# Mutating a minibinder against a Pseudomonas PilZ domain-containing protein

The target was a PilZ domain-containing protein from Pseudomonas.

Target sequence: MSQTYQGTASVLLASRHLGVEPDECLNENVTVRLSESGTPTIARLEVDQPVQWPGHANHVEVRLPDGSVVKGVIVEINRQAEHAAWLTFSLDD

Starting binder: SFERIALLSVEAMESLQEVERELRKLLRKFMRYMSRRRAERIVVEAIRRYYREERRGARGRERRRLRRQERRVIRTARRVARELEREMRQ

Folding the sequences together gives this model.
């Protein structure tokens, strides 16, 4: 069963590599759609506004207004220059 | 696919100090859907692929260090998989 969130969230995008200090971009008050489905669970994050991206982003963390955090390794990114983007990530427990 | 998720997860690990914790999270996730042996095989292959790429840019002492590191990480993955299997059977 799919679950969907639509609203504001903070979105942390990171480039993480073993033995290297992460390059992080924190985006506050982003309008998002977040859904989960599949086996293993894959989350899809859609953003309707430009956000800051680190080089070679491979990890995302989404903090919701209720304080919960949804995070994981990015599987796929679809970006258009100054427009809406989406990404999928493998949900951490 | 599980294989792609494993490779991407290994590539995104933060540090050697946290490797065991991160491998435990990954193996626990996979073992919800498959046997310990299959999960272990997938993760070990991802580790081997990661270190194979790292060695392409390395020579001499660095190559030997990377091989030792790879063996250590693989041993950790196998141990963690067995520990998780034991926990889940209890």
């Amino acid at each position: 069963m799919s679950q969907t969130y639509q609203g504001t969230a903070s979105v942390l995008l990171a480039s993480r590599h073993l033995g290297v200090e992460p390059d992080e971009c924190l985006n506050e008050n982003v309008t998002v759609r977040l859904s989960e489905s599949g086996t293993p669970t894959i989350a899809r994050l859609e953003v309707d506004q430009p956000v800051q991206w680190p080089g070679h982003a491979n990890h995302v963390e989404v903090r919701l207004p209720d304080g919960s955090v949804v995070k994981g390794v990015i599987v796929e990114i679809n970006r258009q220059a100054e427009h809406a983007a989406w990404l999928t990530f493998s949900l951490d427990d | 696919s599980f294989e792609r998720i494993a490779l991407l997860s290994v590539e995104a690990m933060e540090s050697l100090q946290e490797v065991e914790r991160e491998l435990r999270k990954l193996l626990r996730k996979f073992m919800r859907y498959m046997s310990r042996r299959r999960a272990e095989r997938i993760v070990v292959e991802a580790i081997r692929r990661y270190y194979r790429e790292e060695r392409r840019g390395a020579r001499g002492r660095e190559r030997r260090r990377l091989r030792r590191q790879e063996r250590r990480v693989i041993r950790t993955a196998r141990r963690v998989a067995r520990e998780l299997e034991r926990e889940m059977r209890q």

Every structure and effect described here was computed by a prediction model, not measured.

## Round 1

The binder's Ser9, which grazed target Val73, went to Thr, and its Glu53, which had no lasting target contact, went to Gln. Carrying both, it probably bound no differently from the starting design, which remained the reference. Thr9 still only grazed Val73, so its extra methyl apparently added little.

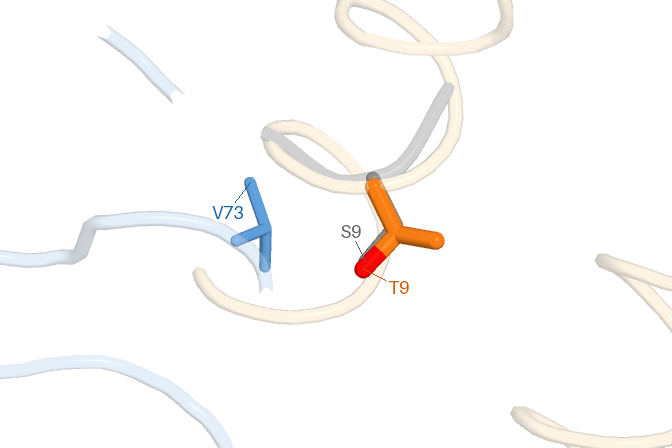
Ser9 to Thr beside target Val73, with the old side chain gray, the new one orange and the target blue. Dashes in these pictures mark polar contacts in a single prediction; the text counts only contacts that most of the models share.

## Round 2

The binder mutations were Ile5 to Glu, Lys29 to Ser, Arg32 to Ala and Tyr51 to Ile. Ile5 had packed against target Pro40 and Ser90, and Lys29 had hydrogen-bonded to target Ser90 and the Leu91 backbone. Arg32 had formed a salt bridge with target Asp93, while Tyr51 had brushed target Leu18. The set probably impaired binding severely. The binder could not be placed reliably, perhaps because it gave up nonpolar packing and polar contacts together.

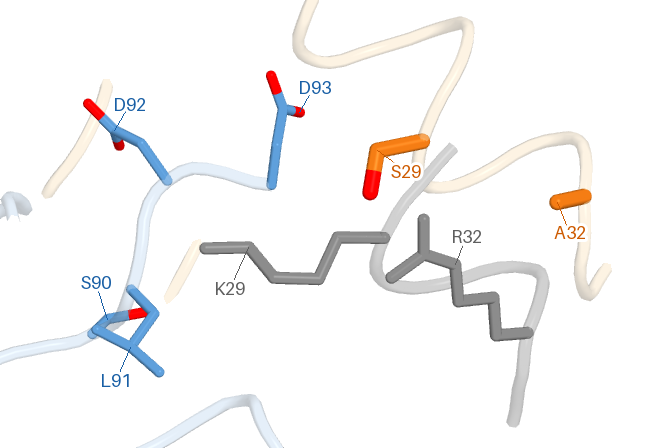
Lys29 to Ser and Arg32 to Ala, with target Ser90 through Asp93.

## Round 3

Ser9 to Ile and Val19 to Leu enlarged binder residues that lightly touched target Val73 and Leu18, respectively. The variant's predicted affinity sank far below the reference. No convincing binding mode emerged; crowding was possible, but such light contacts did not explain the loss.

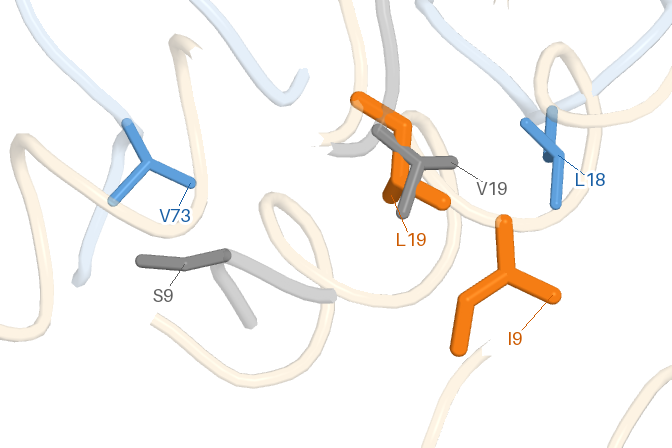
Ser9 to Ile and Val19 to Leu, overlaid on the reference pose near target Leu18 and Val73.

## Round 4

The binder took Leu8 to Ala, Glu14 to Leu, Ser15 to Asp and Tyr33 to Gly. Leu8 had rested on target Val75, and Tyr33 on target Thr39 and Pro40. Glu14 had made a salt bridge to target Arg16 and a backbone hydrogen bond to Gly19, while Ser15 had skimmed target Leu18 and Gly19. With these mutations, the binder was predicted to grip far worse. Its placement became uncertain, plausibly because two packing side chains had been cut back.

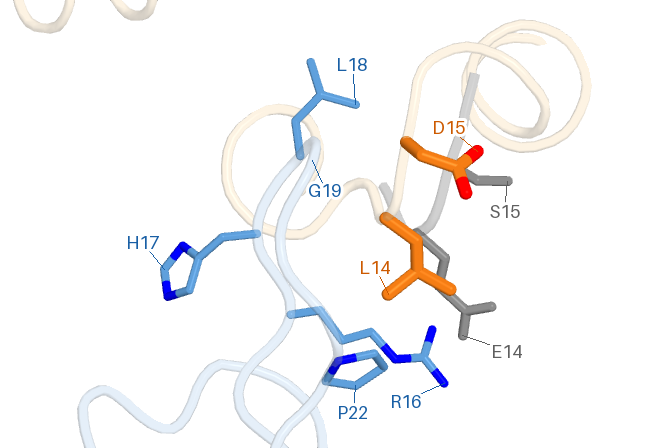
Glu14 to Leu and Ser15 to Asp, with target Arg16 through Gly19 and Pro22.

## Round 5

Ile5 to Met and Tyr33 to Trp changed two binder residues lying against target Pro40. Ser9 to Glu and Glu11 to Gln altered faint contacts, the first with target Val73 and the second with target Arg16, His17, Leu18 and Asn58. Carrying all four, the binder was probably much weaker than the reference. It found no dependable position, and the longer or bulkier side chains may have fitted poorly around Pro40.

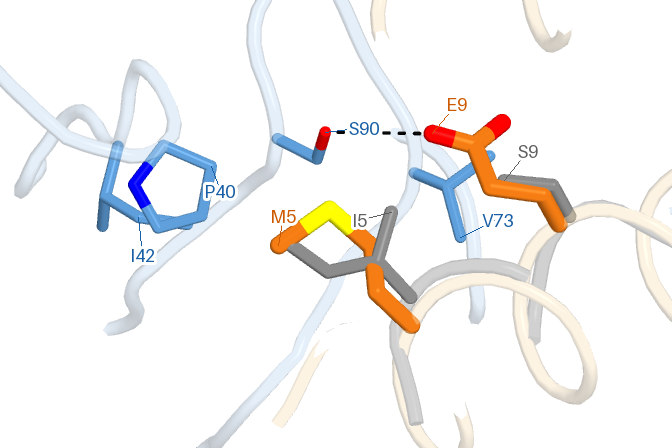
Ile5 to Met and Ser9 to Glu, with target Pro40, Ile42, Val73 and Ser90.

## Round 6

The binder mutations were Phe2 to His, Leu8 to Tyr, Ala12 to Gly and Lys29 to Arg. The first two sites had packed against target Pro40 and Val75, respectively. Ala12 had a backbone hydrogen bond to target Arg16, and Lys29 bonded to target Ser90 and Leu91. Together the mutations probably impaired binding greatly. No trustworthy complex resulted; added polarity at the packing sites or a helix loosened by glycine could have contributed.

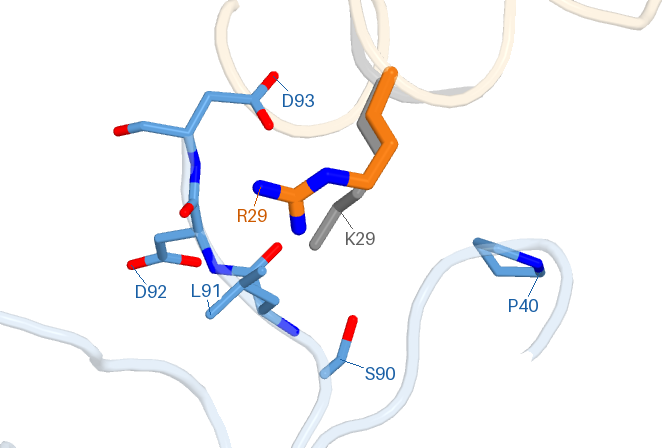
Lys29 to Arg, overlaid on the reference pose near target Pro40 and Ser90 through Asp93.

## Round 7

Ser9 to Thr returned, with Val10 to Ile and Glu14 to Val. In the binder, Ser9 had grazed target Val73, Val10 had lacked a steady partner, and Glu14 had paired with target Arg16. The variant's affinity probably rose above the reference, and it became the new reference.

Val14 lost the salt bridge but packed against target Arg16 and Pro22, keeping the backbone bond to Gly19. Thr9 and Ile10 gained no contacts, so a compact nonpolar side chain against this target loop seemed the likeliest explanation.

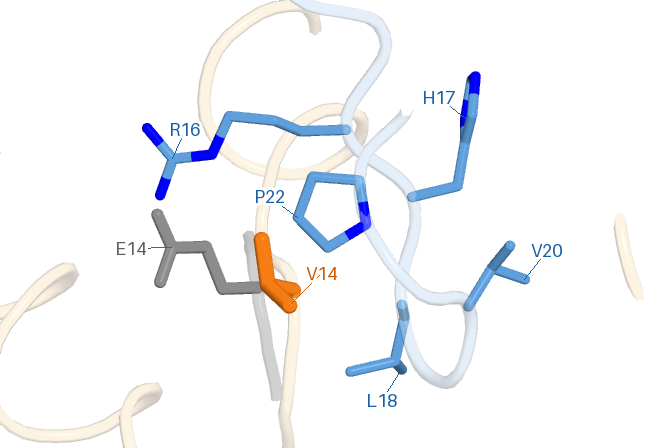
Glu14 to Val, with target Arg16, His17, Leu18, Val20 and Pro22.

## Round 8

Phe2 to Ile and Ile5 to Val shrank two binder residues on target Pro40. Thr9 to Val and Arg28 to Lys changed marginal contacts with target Val73 and Asp93, respectively. With these mutations, the binder's modelled grip was far worse. Its position was unresolved, possibly because the smaller side chains no longer covered Pro40.

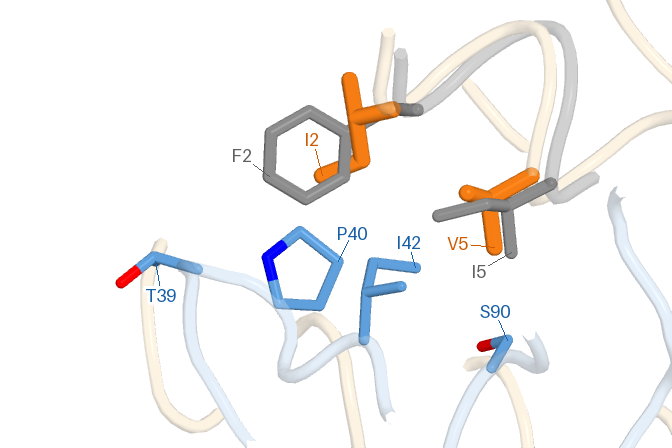
Ile5 to Val and Phe2 to Ile, with target Thr39, Pro40, Ile42 and Ser90.

## Round 9

The binder took Met13 to Phe, Ser15 to Asp, Val73 to Phe and Arg89 to Ala. Met13 had shared a backbone hydrogen bond with target Leu18, which Ser15 brushed; the other two had no steady target contact. Carrying these, the binder was probably stronger, and all four were kept in the new reference.

Phe13 and Asp15 preserved the old contacts, and binder Phe73 now just reached Leu18. Binder Ala12 recovered the backbone bond to target Arg16 seen in the starting design. The aromatic rings may have steadied the binder around Leu18, though no mutation was tested alone.

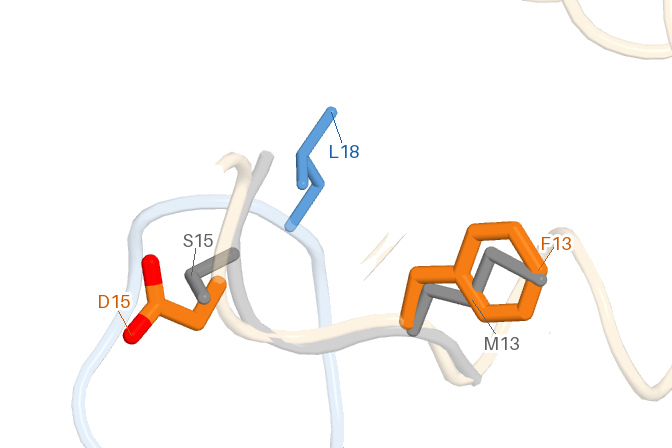
Met13 to Phe and Ser15 to Asp beside target Leu18.

## Round 10

Binder Phe2, against target Pro40, and Phe13, backbone-bonded to target Leu18, both went to Trp. The pair probably impaired binding. Both interactions survived, so the contacts left the decline unexplained.

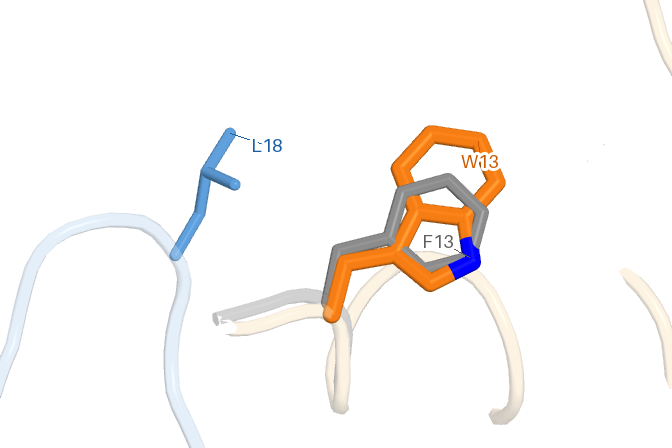
Phe13 to Trp beside target Leu18.

## Round 11

Val14 to Ala changed the binder residue on target Arg16 and Pro22, and Tyr33 to Gln the one on target Thr39 and Pro40. The variant's affinity probably sank below the reference. Ala14 only skimmed target Arg16 through Gly19, and Gln33 only skimmed target Thr39 through Thr41. Lost packing at either site could have accounted for the drop.

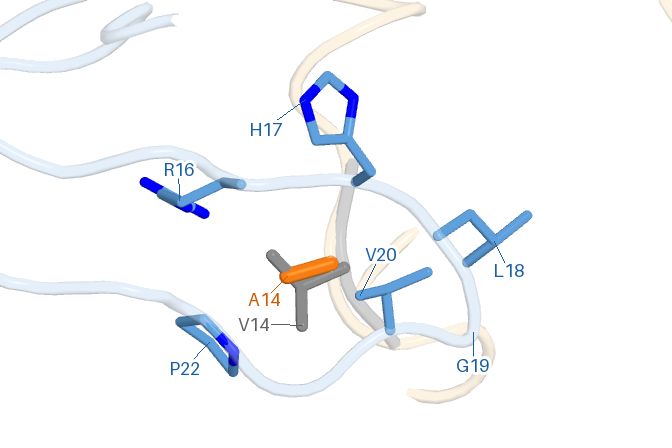
Val14 to Ala, with target Arg16 through Val20 and Pro22.

## Round 12

The binder mutations were Leu8 to Phe, Ala12 to Trp, Phe13 to Tyr and Asp15 to Trp. Leu8 had lain across target Val73 and Val75, Ala12 had bonded to target Arg16, and the other two had met target Leu18. With this set, the binder was expected to grip far worse. No reliable arrangement appeared, suggesting too much bulk where the two backbones had approached closely.

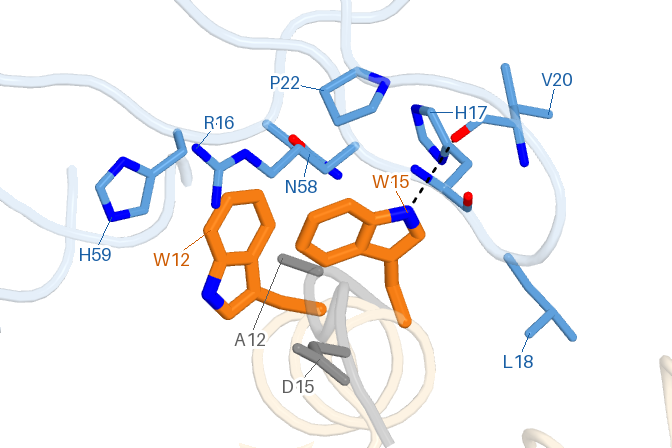
Ala12 to Trp and Asp15 to Trp, with target residues including Arg16, Leu18, Pro22 and Asn58.

## Round 13

Ile5 to Tyr and Arg32 to Lys changed the binder's packing on target Pro40 and Ser90 and its salt bridge to Asp93. Carrying both, the binder was probably far weaker than the reference. It could not be positioned with confidence. Since lysine kept the positive charge, the large ring at position 5 was the likelier cause.

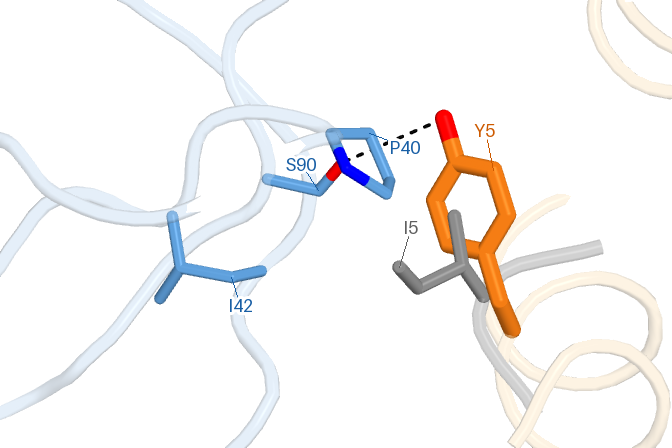
Ile5 to Tyr, with target Pro40, Ile42 and Ser90.

## Round 14

The binder took Phe13 to Met, Val14 to Thr, Glu22 to Asp and Glu62 to Gly. Phe13 and Val14 had backbone bonds to target Leu18 and Gly19, and Val14 also lay against target Arg16 and Pro22; neither glutamate had a steady target contact. The combination probably impaired binding.

Both backbone bonds held, but Thr14 packed against Arg16 alone, and binder Ala12 lost its bond to that arginine. Threonine swaps one of valine's methyls for a hydroxyl, which may have suited the proline ring less well.

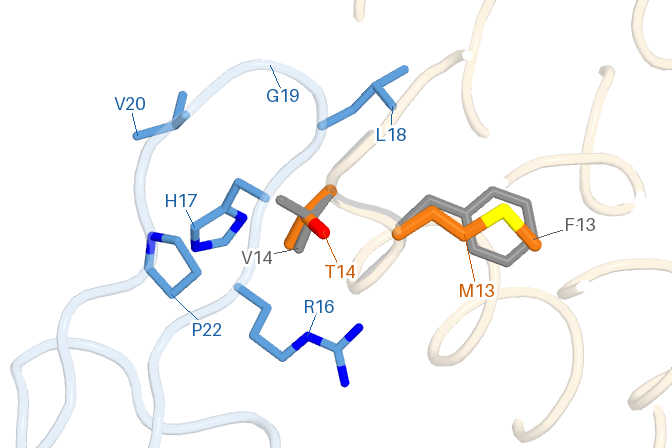
Val14 to Thr and Phe13 to Met, with target Arg16 through Val20 and Pro22.

## Round 15

The binder's first helix received Arg4 to His, Ile5 to Leu, Glu11 to Asp and Ala12 to Gly. Arg4 had brushed target Val75, and Ile5 had spanned target Pro40 and Ser90. Glu11 had grazed target Arg16, His17 and Asn58, and Ala12 had bonded to Arg16. The variant's affinity probably fell far below the reference.

His4 had no steady contact, Leu5 kept only Ser90, Asp11 stayed peripheral, and Gly12 lost the hydrogen bond. Packing on target Val73 passed from binder Leu8 to Thr9, while binder Phe73 settled against target Leu18. The pattern suggested that the helix had shifted at the expense of the Pro40 contact.

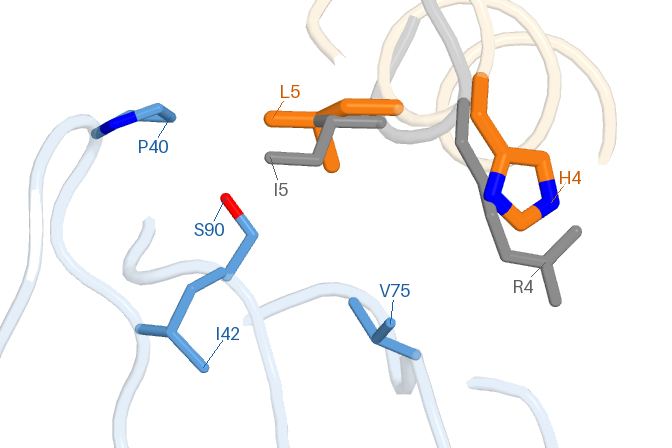
Ile5 to Leu and Arg4 to His, with target Pro40, Ile42, Val75 and Ser90.

## Round 16

Binder Tyr33, against target Thr39 and Pro40, and Tyr51, just touching target Leu18, both went to His. With the pair, the binder was predicted to grip better, and it became the reference. His33 kept the same packing partners, whereas His51 made no steady contact. A smaller ring apparently sufficed at position 33, but the contacts did not explain the gain.

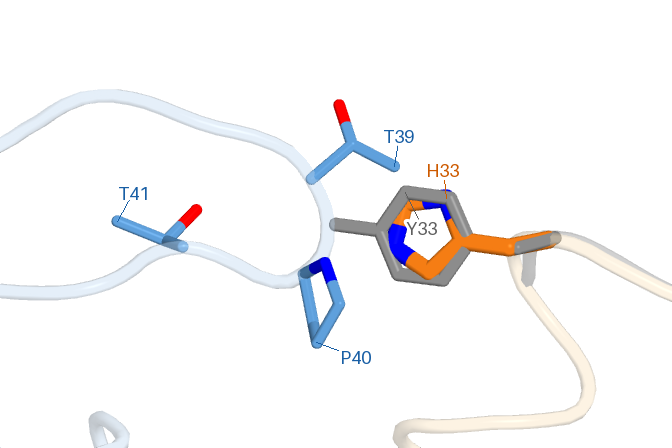
Tyr33 to His, with target Thr39, Pro40 and Thr41.

## The final design and what the target wants

The round 16 design was the best overall and was predicted to bind far better than the start, with a confidently modelled interface. It carried Thr9, Ile10 and Val14 from round 7; Phe13, Asp15, Phe73 and Ala89 from round 9; and His33 and His51 from round 16.

Final binder: SFERIALLTIEAFVDLQEVERELRKLLRKFMRHMSRRRAERIVVEAIRRYHREERRGARGRERRRLRRQERRFIRTARRVARELEREMAQ

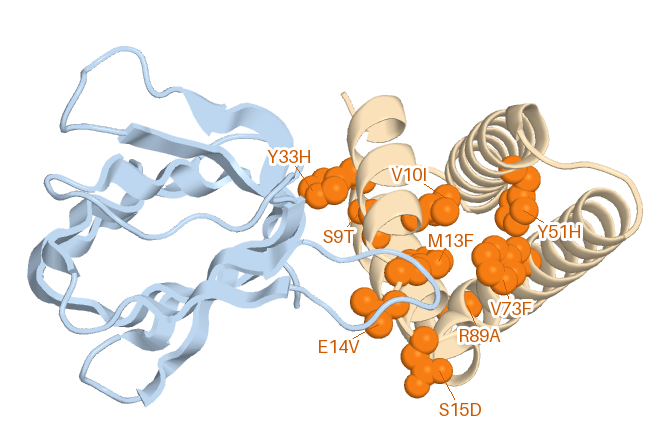
The final complex, with the target pale blue, the binder pale orange and side chains that differ from the start as orange spheres.

Around target Pro40, the predictions favored Phe at binder position 2, Ile at 5 and a modest ring such as His at 33. On the target strand, they favored binder Leu8 across Val73 and Val75, with binder Arg4 hydrogen-bonding to the Val75 backbone.

Along the target loop from Arg16 to Pro22, they favored backbone hydrogen bonds from binder positions 12 to 14: a small Ala, then Phe, then a nonpolar Val that reached Pro22. Binder Leu16 packed against target Leu18. The target's acidic end was met by long, basic binder side chains, with Lys25 at Asp92, Arg32 at Asp93, and Lys29 at neighboring Ser90 and Leu91.

The predictions disfavored every variant that replaced binder Phe2, Ile5, Leu8, Ala12, Lys29 or Arg32, as well as those with Ala or Thr at 14 or no ring at 33. Mutations always came in groups, so each single-position preference remained an inference.